Reshaping an antibody against a PepSY domain-containing protein

The target was a PepSY domain-containing protein from Chlorobiales: MKEKPIVDLKEAAQKALDHFYHVSKDAGYQNVAIEEIEKSENGEFWNVTIGYDAPTTDSVYSLSATARRFKILKVDILTEEVVSMKIRTFG

The starting antibody Fv, numbered sequentially along each chain, was: VH: DVQLVESGGGLVQPGGSRKLSCAASGFTFSKYHMHWVRQAPEKGLEWVAYIIHKTNFSYYADTVKGRFTISRDNPKNTLFLQMTSLRSEDTAMYYCARSPSSYIDQTQDMDVWGAGTTVTVSS VL: DIQLTQSPASLAVSLGQRVTISCRASESLDSHIFSTFQWYQQKPGQPPKLLIYAIENLESGVPARFSGSGSGTDFSLNIHPVEEDDIAMYFCQQGTLNKATFGGGTKLEIK

Folding the sequences together gives this model.
């Protein structure tokens, strides 16, 4: 049986970014950046934090306002699959 | 042969509109990010806009945001730049260029360029 | 936005000499995950051509007399020995995932 190579940091970042673009393609998000990349404590995942500007829903002023939001994506080191994408908050 | 060919340039009045096209051949177009870069006469290069290889995510220089729209038709191997509210400072040679999508640290490596098409904004 | 300042704006050198073109970024590129840095050559009447990608890597077909280096805010393109075919404009460029900027250019002539 062939063992699959361990997914490196750059490959994990690319997989996370591709997944984010795919699922978010119609959301109006802008200024996408990779903010952090960490290997999980148990070593099984890359945790990739993606920041982006999202449109606000404040209709009172009807402005093209945005707010900065963050998602954290888990990329399985062995399978290369994004296994979750969750809201991340700081503080 | 990998090739990019721009078209649609010409003379236009201030406040007018123009749509540029870039025809791609010799490579799998949908695997590449695409850019527009312009160069005013006897001036340097100015990045204008960029569009992701398989999505509708696009990014613009502040100088054109709100006036220009980048788009692509992957089945037809064609990149577009819709320009509106044109100003004299938009006068330039417009190049299309591609960059790789496979490497996150190479998304801005514009490795193939077209020969350009000239837009002249004059009253 | 990150501004790139090239120096010198122009220079003329004799064949066989060494040329160093400098490019300074308005903020450190190390503070941006996956920022990138390139050099382009533009000969008269031609579109730009990628020379160096990722700071120091030669694009396929580029002669070994070109080299790139740098980090943080300070980047350099080196040409040694200079040949007549090197008469051109040279541009540095940085990019993040969502924006790119070019330096103002350096004109190289052979005296």
């Amino acid at each position: 049986m062939k063992e699959k190579p361990i997914v490196d940091l750059k490959e994990a970042a690319q997989k996370a970014l591709d997944h984010f673009y795919h699922v978010s393609k119609d959301a109006g998000y802008q200024n996408v950046a990779i903010e952090e990349i960490e290997k999980s404590e148990n070593g099984e995942f890359w945790n990739v934090t993606i920041g982006y500007d999202a449109p606000t829903t404040d209709s009172v002023y009807s402005l093209s306002a945005t707010a900065r939001r963050f998602k954290i994506l888990k990329v399985d080191i062995l399978t290369e699959e994004v296994v979750s994408m969750k809201i991340r908050t700081f503080g | 042969d990998v090739q990019l060919v721009e078209s649609g340039g010409g003379l236009v009045q201030p406040g007018g509109s123009r749509k540029l096209s870039c025809a791609a051949s010799g490579f799998t177009f949908s695997k590449y990010h695409m850019h527009w870069v312009r160069q005013a006469p006897e001036k340097g290069l100015e990045w204008v806009a960029y569009i992701i290889h398989k999505t509708n995510f696009s990014y613009y220089a502040d100088t054109v945001k709100g006036r220009f729209t980048i788009s692509r038709d992957n089945p037809k191997n064609t990149l577009f730049l819709q320009m509106t509210s044109l100003r004299s400072e938009d006068t330039a040679m417009y190049y299309c260029a591609r960059s790789p999508s496979s490497y996150i640290d190479q998304t801005q490596d514009m490795d193939v360029w077209g020969a350009g098409t000239t837009v002249t904004v004059s009253s | 936005d990150i501004q790139l300042t090239q120096s010198p704006a122009s220079l003329a050198v004799s064949l066989g000499q060494r040329v160093t073109i400098s490019c300074r970024a308005s903020e450190s590129l190390d503070s941006h995950i996956f920022s990138t840095f390139q050099w382009y050559q533009q000969k008269p009447g031609q579109p730009p051509k990628l020379l160096i990608y990722a700071i120091e890597n030669l694009e396929s077909g580029v002669p070994a007399r070109f080299s790139g280096s740098g980090s943080g805010t300070d980047f350099s393109l080196n040409i040694h020995p200079v040949e007549e075919d090197d008469i051109a404009m040279y541009f540095c460029q940085q990019g993040t995932l969502n924006k790119a900027t070019f330096g103002g250019g350096t004109k190289l002539e052979i005296k």

All structures and binding effects here are model predictions, and experiments might show otherwise.

The first mutant combined heavy His53Asn with light Ile33Trp. His53 grazed the target's Asp18, while Ile33, in CDR-L1, lay against the strand residues Ile34, Glu35 and Glu36. Predicted binding improved, and this became the current lead. Asn53 made no steady contact, but Trp33 reached the target's Leu9, Ile34 and Ile37. A broad ring probably suited that hydrophobic patch, although the two substitutions were not tested separately.

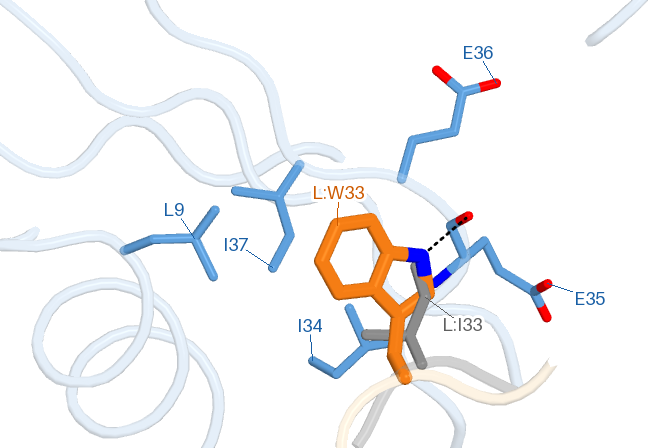
Light Ile33Trp beside target Leu9, Ile34, Glu35, Glu36 and Ile37, with the old side chain gray, the new one orange and the target's residues blue. These views use one predicted model apiece and draw its polar contacts as dashes; the description keeps to bonds found in a majority of the models.

Next came heavy Asp109Tyr with light Ser31Lys/Trp33Ile. Asp109 and Ser31 had no steady hold on the target, whereas Trp33 covered the hydrophobic patch. Modeling suggested a large loss of affinity, and the lead was kept. The mutant could not be placed reliably on the target. Giving up the ring may have hurt, but the starting design had bound in the model with isoleucine there, so the other substitutions were also suspect.

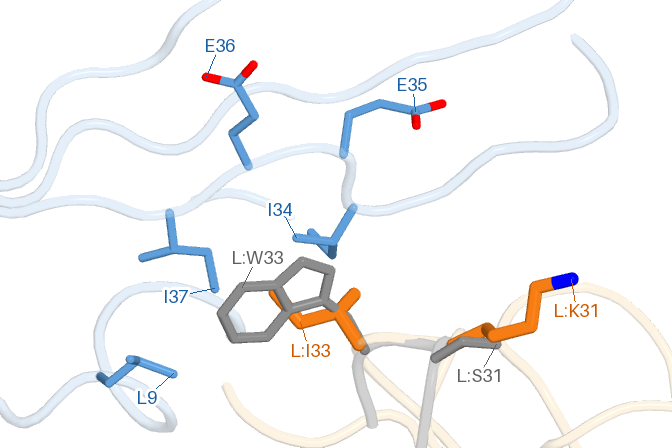
Light Ser31Lys/Trp33Ile, laid onto the earlier pose, near target Leu9, Ile34 and Ile37.

Heavy Ile52Met/Tyr103Phe was then paired with light Asn98Tyr. Ile52 rested on the target's Tyr21, Tyr103 brushed Gln14, and Asn98, in CDR-L3, touched Asn31 and hydrogen-bonded to the backbone of Val32. By the model's reckoning, this was a much weaker binder than the current lead, and it was dropped. Its binding position was uncertain. One possible cause was that a bulky tyrosine could not reproduce asparagine's close approach to the target backbone.

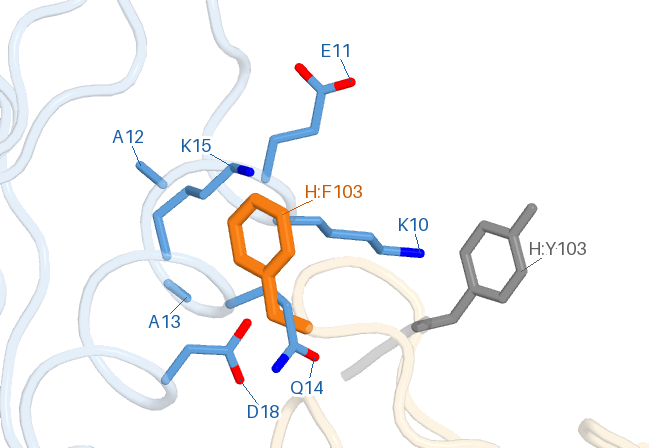
Heavy Tyr103Phe, laid onto the earlier pose, near target Lys10, Glu11 and Gln14.

Heavy Asn56Gly/Tyr59Phe/Ser102Asp altered two hydrogen-bonding residues in CDR-H2: Asn56 bonded to the target's Asp26, and Tyr59 to its Tyr21. Ser102, in CDR-H3, only skimmed Gln14. The mutant looked like a better binder in the model and took over as lead. Gly56 met Asp26 backbone to backbone, Phe59 settled against Val32, and Asp102 stayed marginal, while heavy Thr55 and Phe57 lost touch with Lys25. Nonpolar packing at position 59 may have outweighed the lost hydroxyl, though no single substitution could be credited.

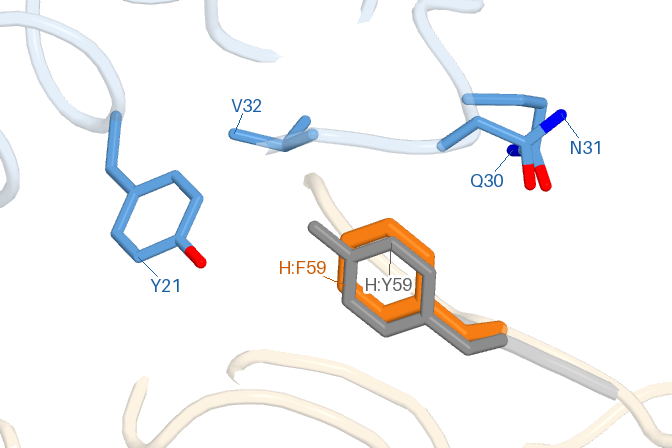
Heavy Tyr59Phe beside target Tyr21, Gln30, Asn31 and Val32.

Heavy Ile52Thr/Ile104Pro/Gln108Asn followed. Ile52 contacted the target's Tyr21, and Gln108 had no steady partner. Ile104, in CDR-H3, lay against Ala13, Gln14, Leu17 and Ile34, and its backbone hydrogen-bonded to Gln14. The modeled complex strengthened, and all three substitutions were carried forward. Thr52 kept the Tyr21 contact, Asn108 stayed clear, and Pro104 sat on the helix at Lys10, Gln14 and Leu17, without the hydrogen bond. Heavy Thr55 gained Tyr21 and His22, while Phe57 traded Phe20 for Lys25. Proline may have helped by stiffening the loop while still offering a nonpolar face.

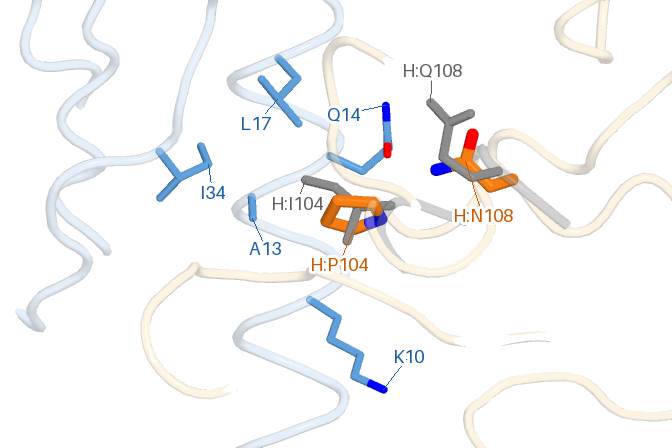
Heavy Ile104Pro/Gln108Asn with target Lys10, Ala13, Gln14, Leu17 and Ile34.

Another mutant joined heavy Tyr103Phe/Pro104Gly to light Phe34Leu. Tyr103 now lay along the target's Lys10 and Glu11, hydrogen-bonding to the latter, with Pro104 on the helix beside it. Light Phe34 nestled among Leu9, Ala13, Ile34 and Ile37. Computed binding was severely impaired, so the lead stood. No dependable complex emerged. The mutant had shed a hydroxyl, loop rigidity and an aromatic ring at once, and any of these could have mattered.

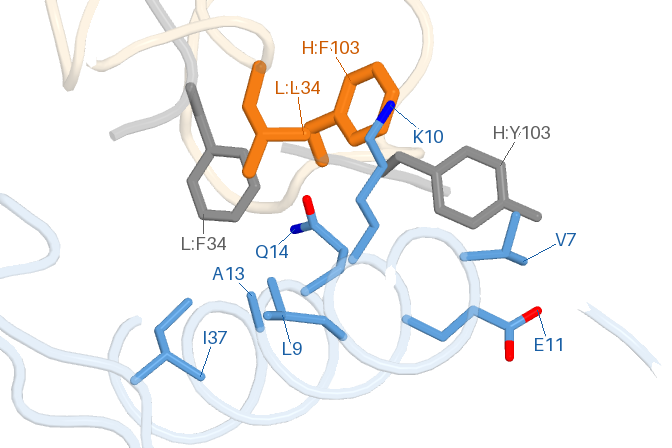
Light Phe34Leu and heavy Tyr103Phe, laid onto the earlier pose, near target Leu9, Lys10, Glu11, Ala13 and Ile37.

Heavy Thr55Val/Asp102Asn was tried with light Phe34Trp. Thr55 touched the target's Asp18, Tyr21 and His22, Asp102 grazed Gln14, and Phe34 occupied its site between helix and strand. Modeling indicated that much of the affinity was lost, and the mutant was set aside. The model could not settle on a binding mode. Tryptophan may have been too large for the site, and valine lacked threonine's hydroxyl beside fairly polar neighbors.

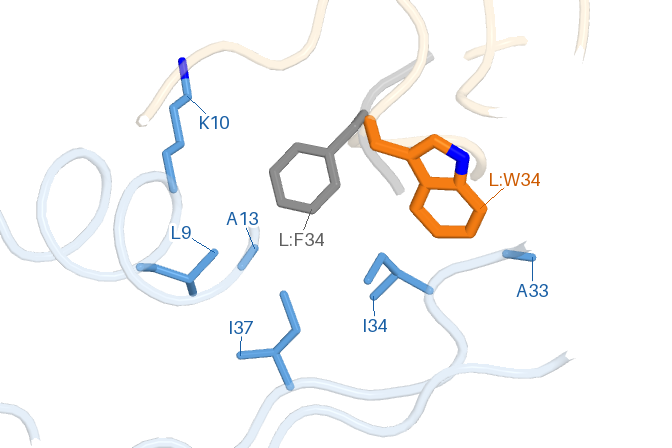
Light Phe34Trp, laid onto the earlier pose, among target Leu9, Ala13, Ile34 and Ile37.

Heavy Asp105Ala with light Phe34Met addressed that same site and a nearby salt bridge, between Asp105 and the target's Lys10. The model judged this a far weaker binder than the current lead, which stayed. Where it would bind was unclear. Alanine could not pair with lysine's charge, and flexible methionine may have been a poor stand-in for a flat ring.

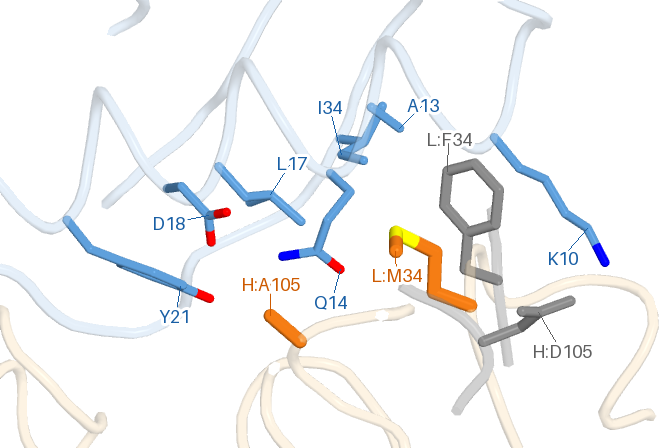
Light Phe34Met and heavy Asp105Ala, with target residues including Lys10, Ala13, Leu17 and Ile34.

Heavy Gly56Ser/Ser101Gly changed two peripheral residues, which in the lead just brushed the target's Lys25 and Gln14, respectively. The mutant looked like a much worse binder in the prediction and was not kept. Neither new residue made steady contact, and the antibody shifted: heavy Phe57 left Val32, and light Asn98 no longer rested on Asn31 or Val32. Altered loop shape was a plausible cause, since glycine changes which conformations a backbone can adopt.

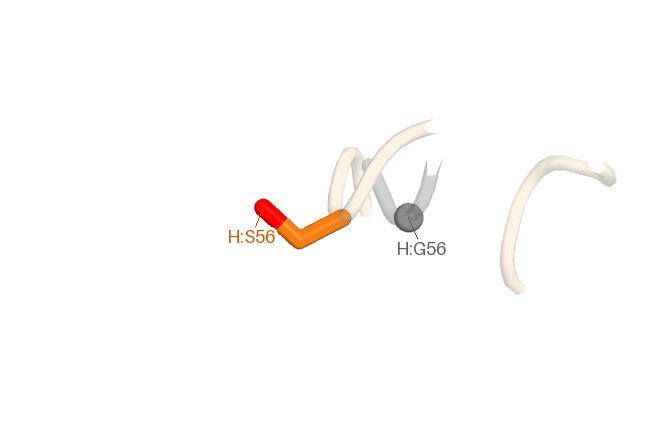
Heavy Gly56Ser, with the earlier binder laid onto the new pose and no target residue near enough to draw.

Heavy Thr52Asp came with light Trp33Tyr. Thr52 leaned on the target's Tyr21, and Trp33 on Leu9, Ile34 and Ile37. The predicted complex weakened sharply, leaving the lead unchanged. No trustworthy arrangement was found. Isoleucine and threonine had both been accommodated at heavy 52, so a charge against the Tyr21 ring may have been unwelcome. Tyrosine also offered less nonpolar surface than tryptophan.

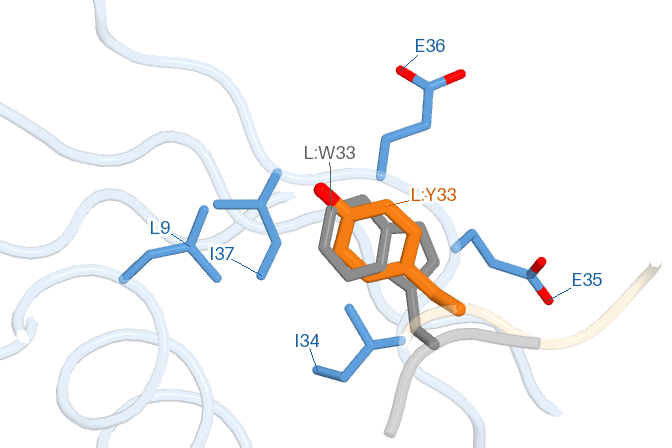
Light Trp33Tyr beside target Leu9, Ile34, Glu35, Glu36 and Ile37.

Heavy Thr55Leu and light Asn98Leu each replaced a small polar residue. Thr55 sat by the target's Asp18, Tyr21 and His22, and Asn98 touched Asn31 and Val32, bonding to the latter's backbone. Predicted binding was badly impaired, and neither substitution was retained. The model gave no reliable placement. Leucine's side chain cannot form hydrogen bonds, which probably made it a poor match for these partly polar sites.

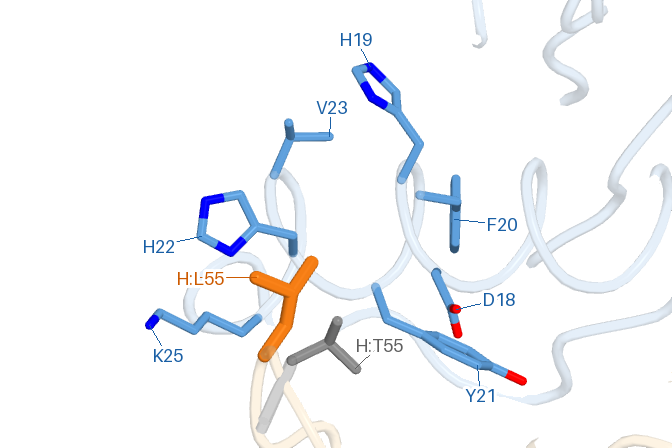
Heavy Thr55Leu, laid onto the earlier pose, near target Asp18, Tyr21 and His22.

Heavy Lys54Glu with light Glu56Asp involved residues in CDR-H2 and CDR-L2 that had no steady target contact. Modeling suggested a gain in affinity, and the mutant became the current lead. Neither new residue engaged the target either, so the contacts did not explain the result. The charge reversal at heavy 54 could have acted at a distance, but that was only a guess.

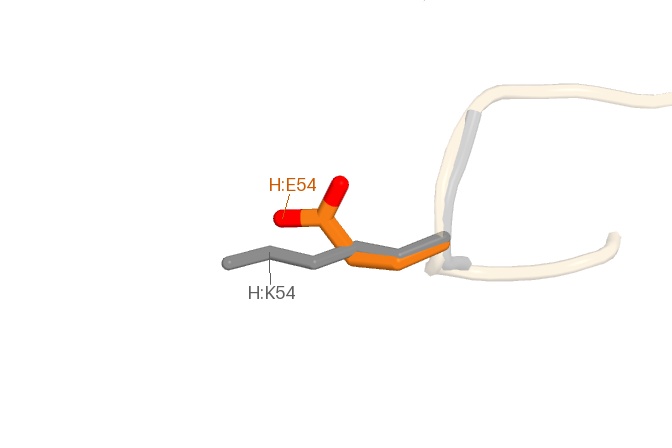
Heavy Lys54Glu, with no target residue near enough to draw.

Heavy Pro104Gln was then combined with light Asn98Ser. Pro104 lay on the target's Lys10, Ala13, Gln14 and Leu17, while Asn98 touched Asn31 and bonded to the Val32 backbone. By the model's estimate, this bound far more weakly than the lead, and it was discarded. Ser98 preserved both interactions, but Gln104 came away from the helix. Heavy Asp105 lost its salt bridge, heavy Tyr103 exchanged Lys10 for Gln14, and light Phe34 slid from Leu9 toward Lys10. This pointed to position 104, without proving it: proline and the earlier isoleucine both offered compact nonpolar surfaces, unlike glutamine.

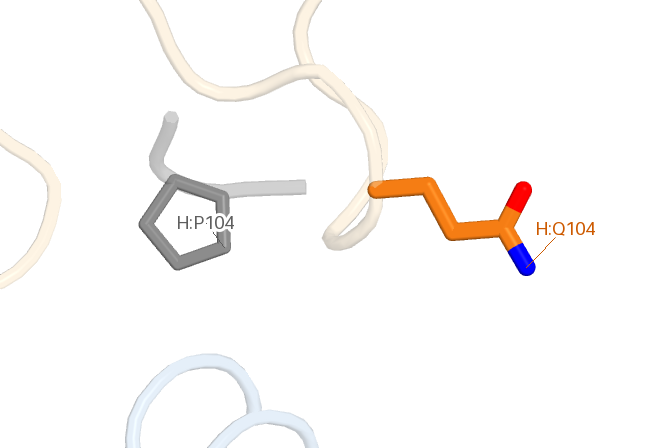
Heavy Pro104Gln, with the earlier binder laid onto the new pose and no target residue near enough to draw.

Heavy Phe59Tyr/Tyr103His was paired with light Leu97Val. Phe59 contacted the target's Tyr21 and Val32, Tyr103 lay along Lys10 and Glu11, and Leu97 reached Leu17 and Ala33. The mutant looked far worse in the model, and the lead held. Its placement was unresolved. Tyrosine at heavy 59 had been tolerated earlier, so the shorter reach of valine or the smaller histidine ring seemed likelier causes.

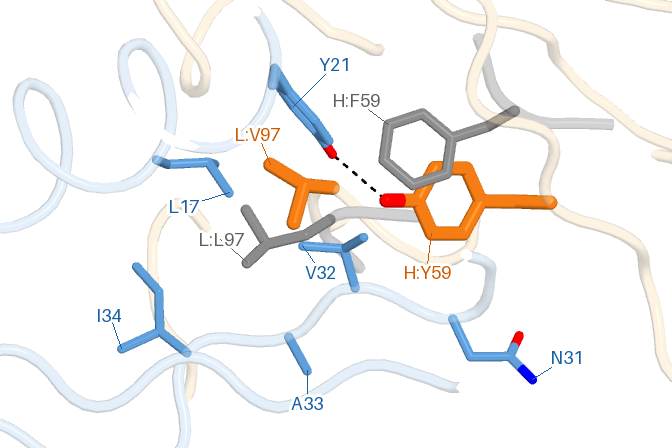
Light Leu97Val and heavy Phe59Tyr, with target residues including Leu17, Tyr21, Val32 and Ala33.

Heavy Asn53Leu was tested with light Phe34Tyr. Asn53 only grazed the target's Asp18, while Phe34 sat among Leu9, Ala13, Ile34 and Ile37. The computed complex weakened greatly, and the mutant was passed over. Again no binding mode was convincing. A hydroxyl may have been costly in that hydrophobic site, though Leu53 could have contributed.

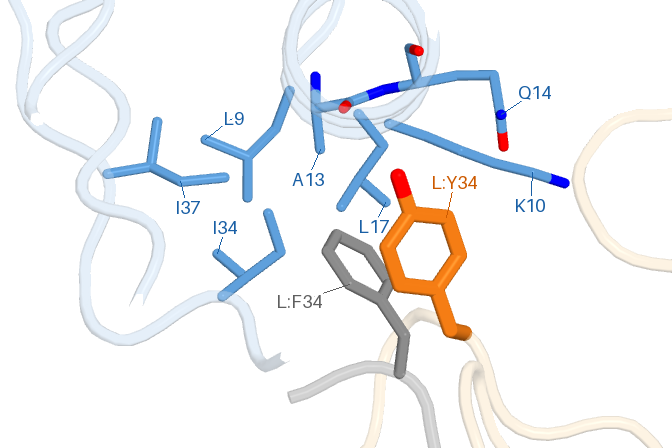
Light Phe34Tyr among target Leu9, Ala13, Leu17, Ile34 and Ile37.

The best design overall carried heavy Ile52Thr/His53Asn/Lys54Glu/Asn56Gly/Tyr59Phe/Ser102Asp/Ile104Pro/Gln108Asn and light Ile33Trp/Glu56Asp. It was predicted to bind far better than the start, with a confidently modeled interface.

Its sequence was: VH: DVQLVESGGGLVQPGGSRKLSCAASGFTFSKYHMHWVRQAPEKGLEWVAYITNETGFSFYADTVKGRFTISRDNPKNTLFLQMTSLRSEDTAMYYCARSPSDYPDQTNDMDVWGAGTTVTVSS VL: DIQLTQSPASLAVSLGQRVTISCRASESLDSHWFSTFQWYQQKPGQPPKLLIYAIDNLESGVPARFSGSGSGTDFSLNIHPVEEDDIAMYFCQQGTLNKATFGGGTKLEIK

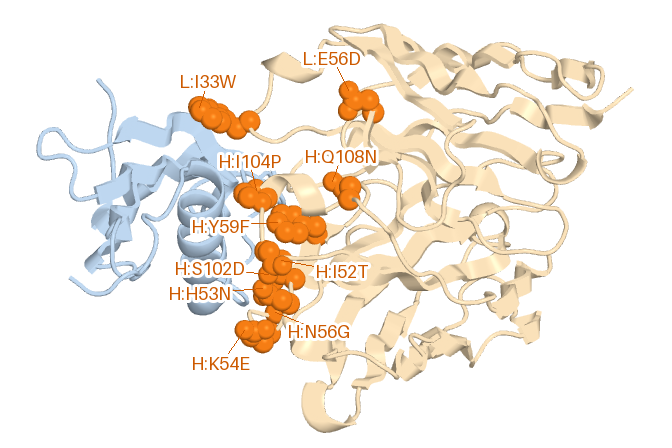
The whole final complex, with the target pale blue, the binder pale orange and the side chains that differ from the start as orange spheres.

The predictions favored aromatic cover for the target's hydrophobic patch around Leu9, Ile34 and Ile37, supplied by light Trp33, which also bonded to the Glu35 backbone, and light Phe34. Every mutant that replaced Phe34, whether with leucine, methionine, tryptophan or tyrosine, fared much worse, though always alongside other changes. Along the helix from Lys10 to Leu17, the model preferred a compact nonpolar residue at heavy 104, flanked by Tyr103 and by an acidic Asp105 facing Lys10. Light Leu97 spanned the target's Leu17 and Ala33, and a small hydrogen-bonding side chain at light 98 suited the Val32 backbone.

Around the target's Tyr21, the predictions favored threonines at heavy 52 and 55 and phenylalanines at heavy 57 and 59, both rings also reaching Val32. Within the limits of substitutions made in groups, they argued against a charge at heavy 52, purely hydrophobic residues at heavy 55 or light 98, glycine or glutamine at heavy 104, and disturbing the Lys10 salt bridge or the loops that held these contacts in place.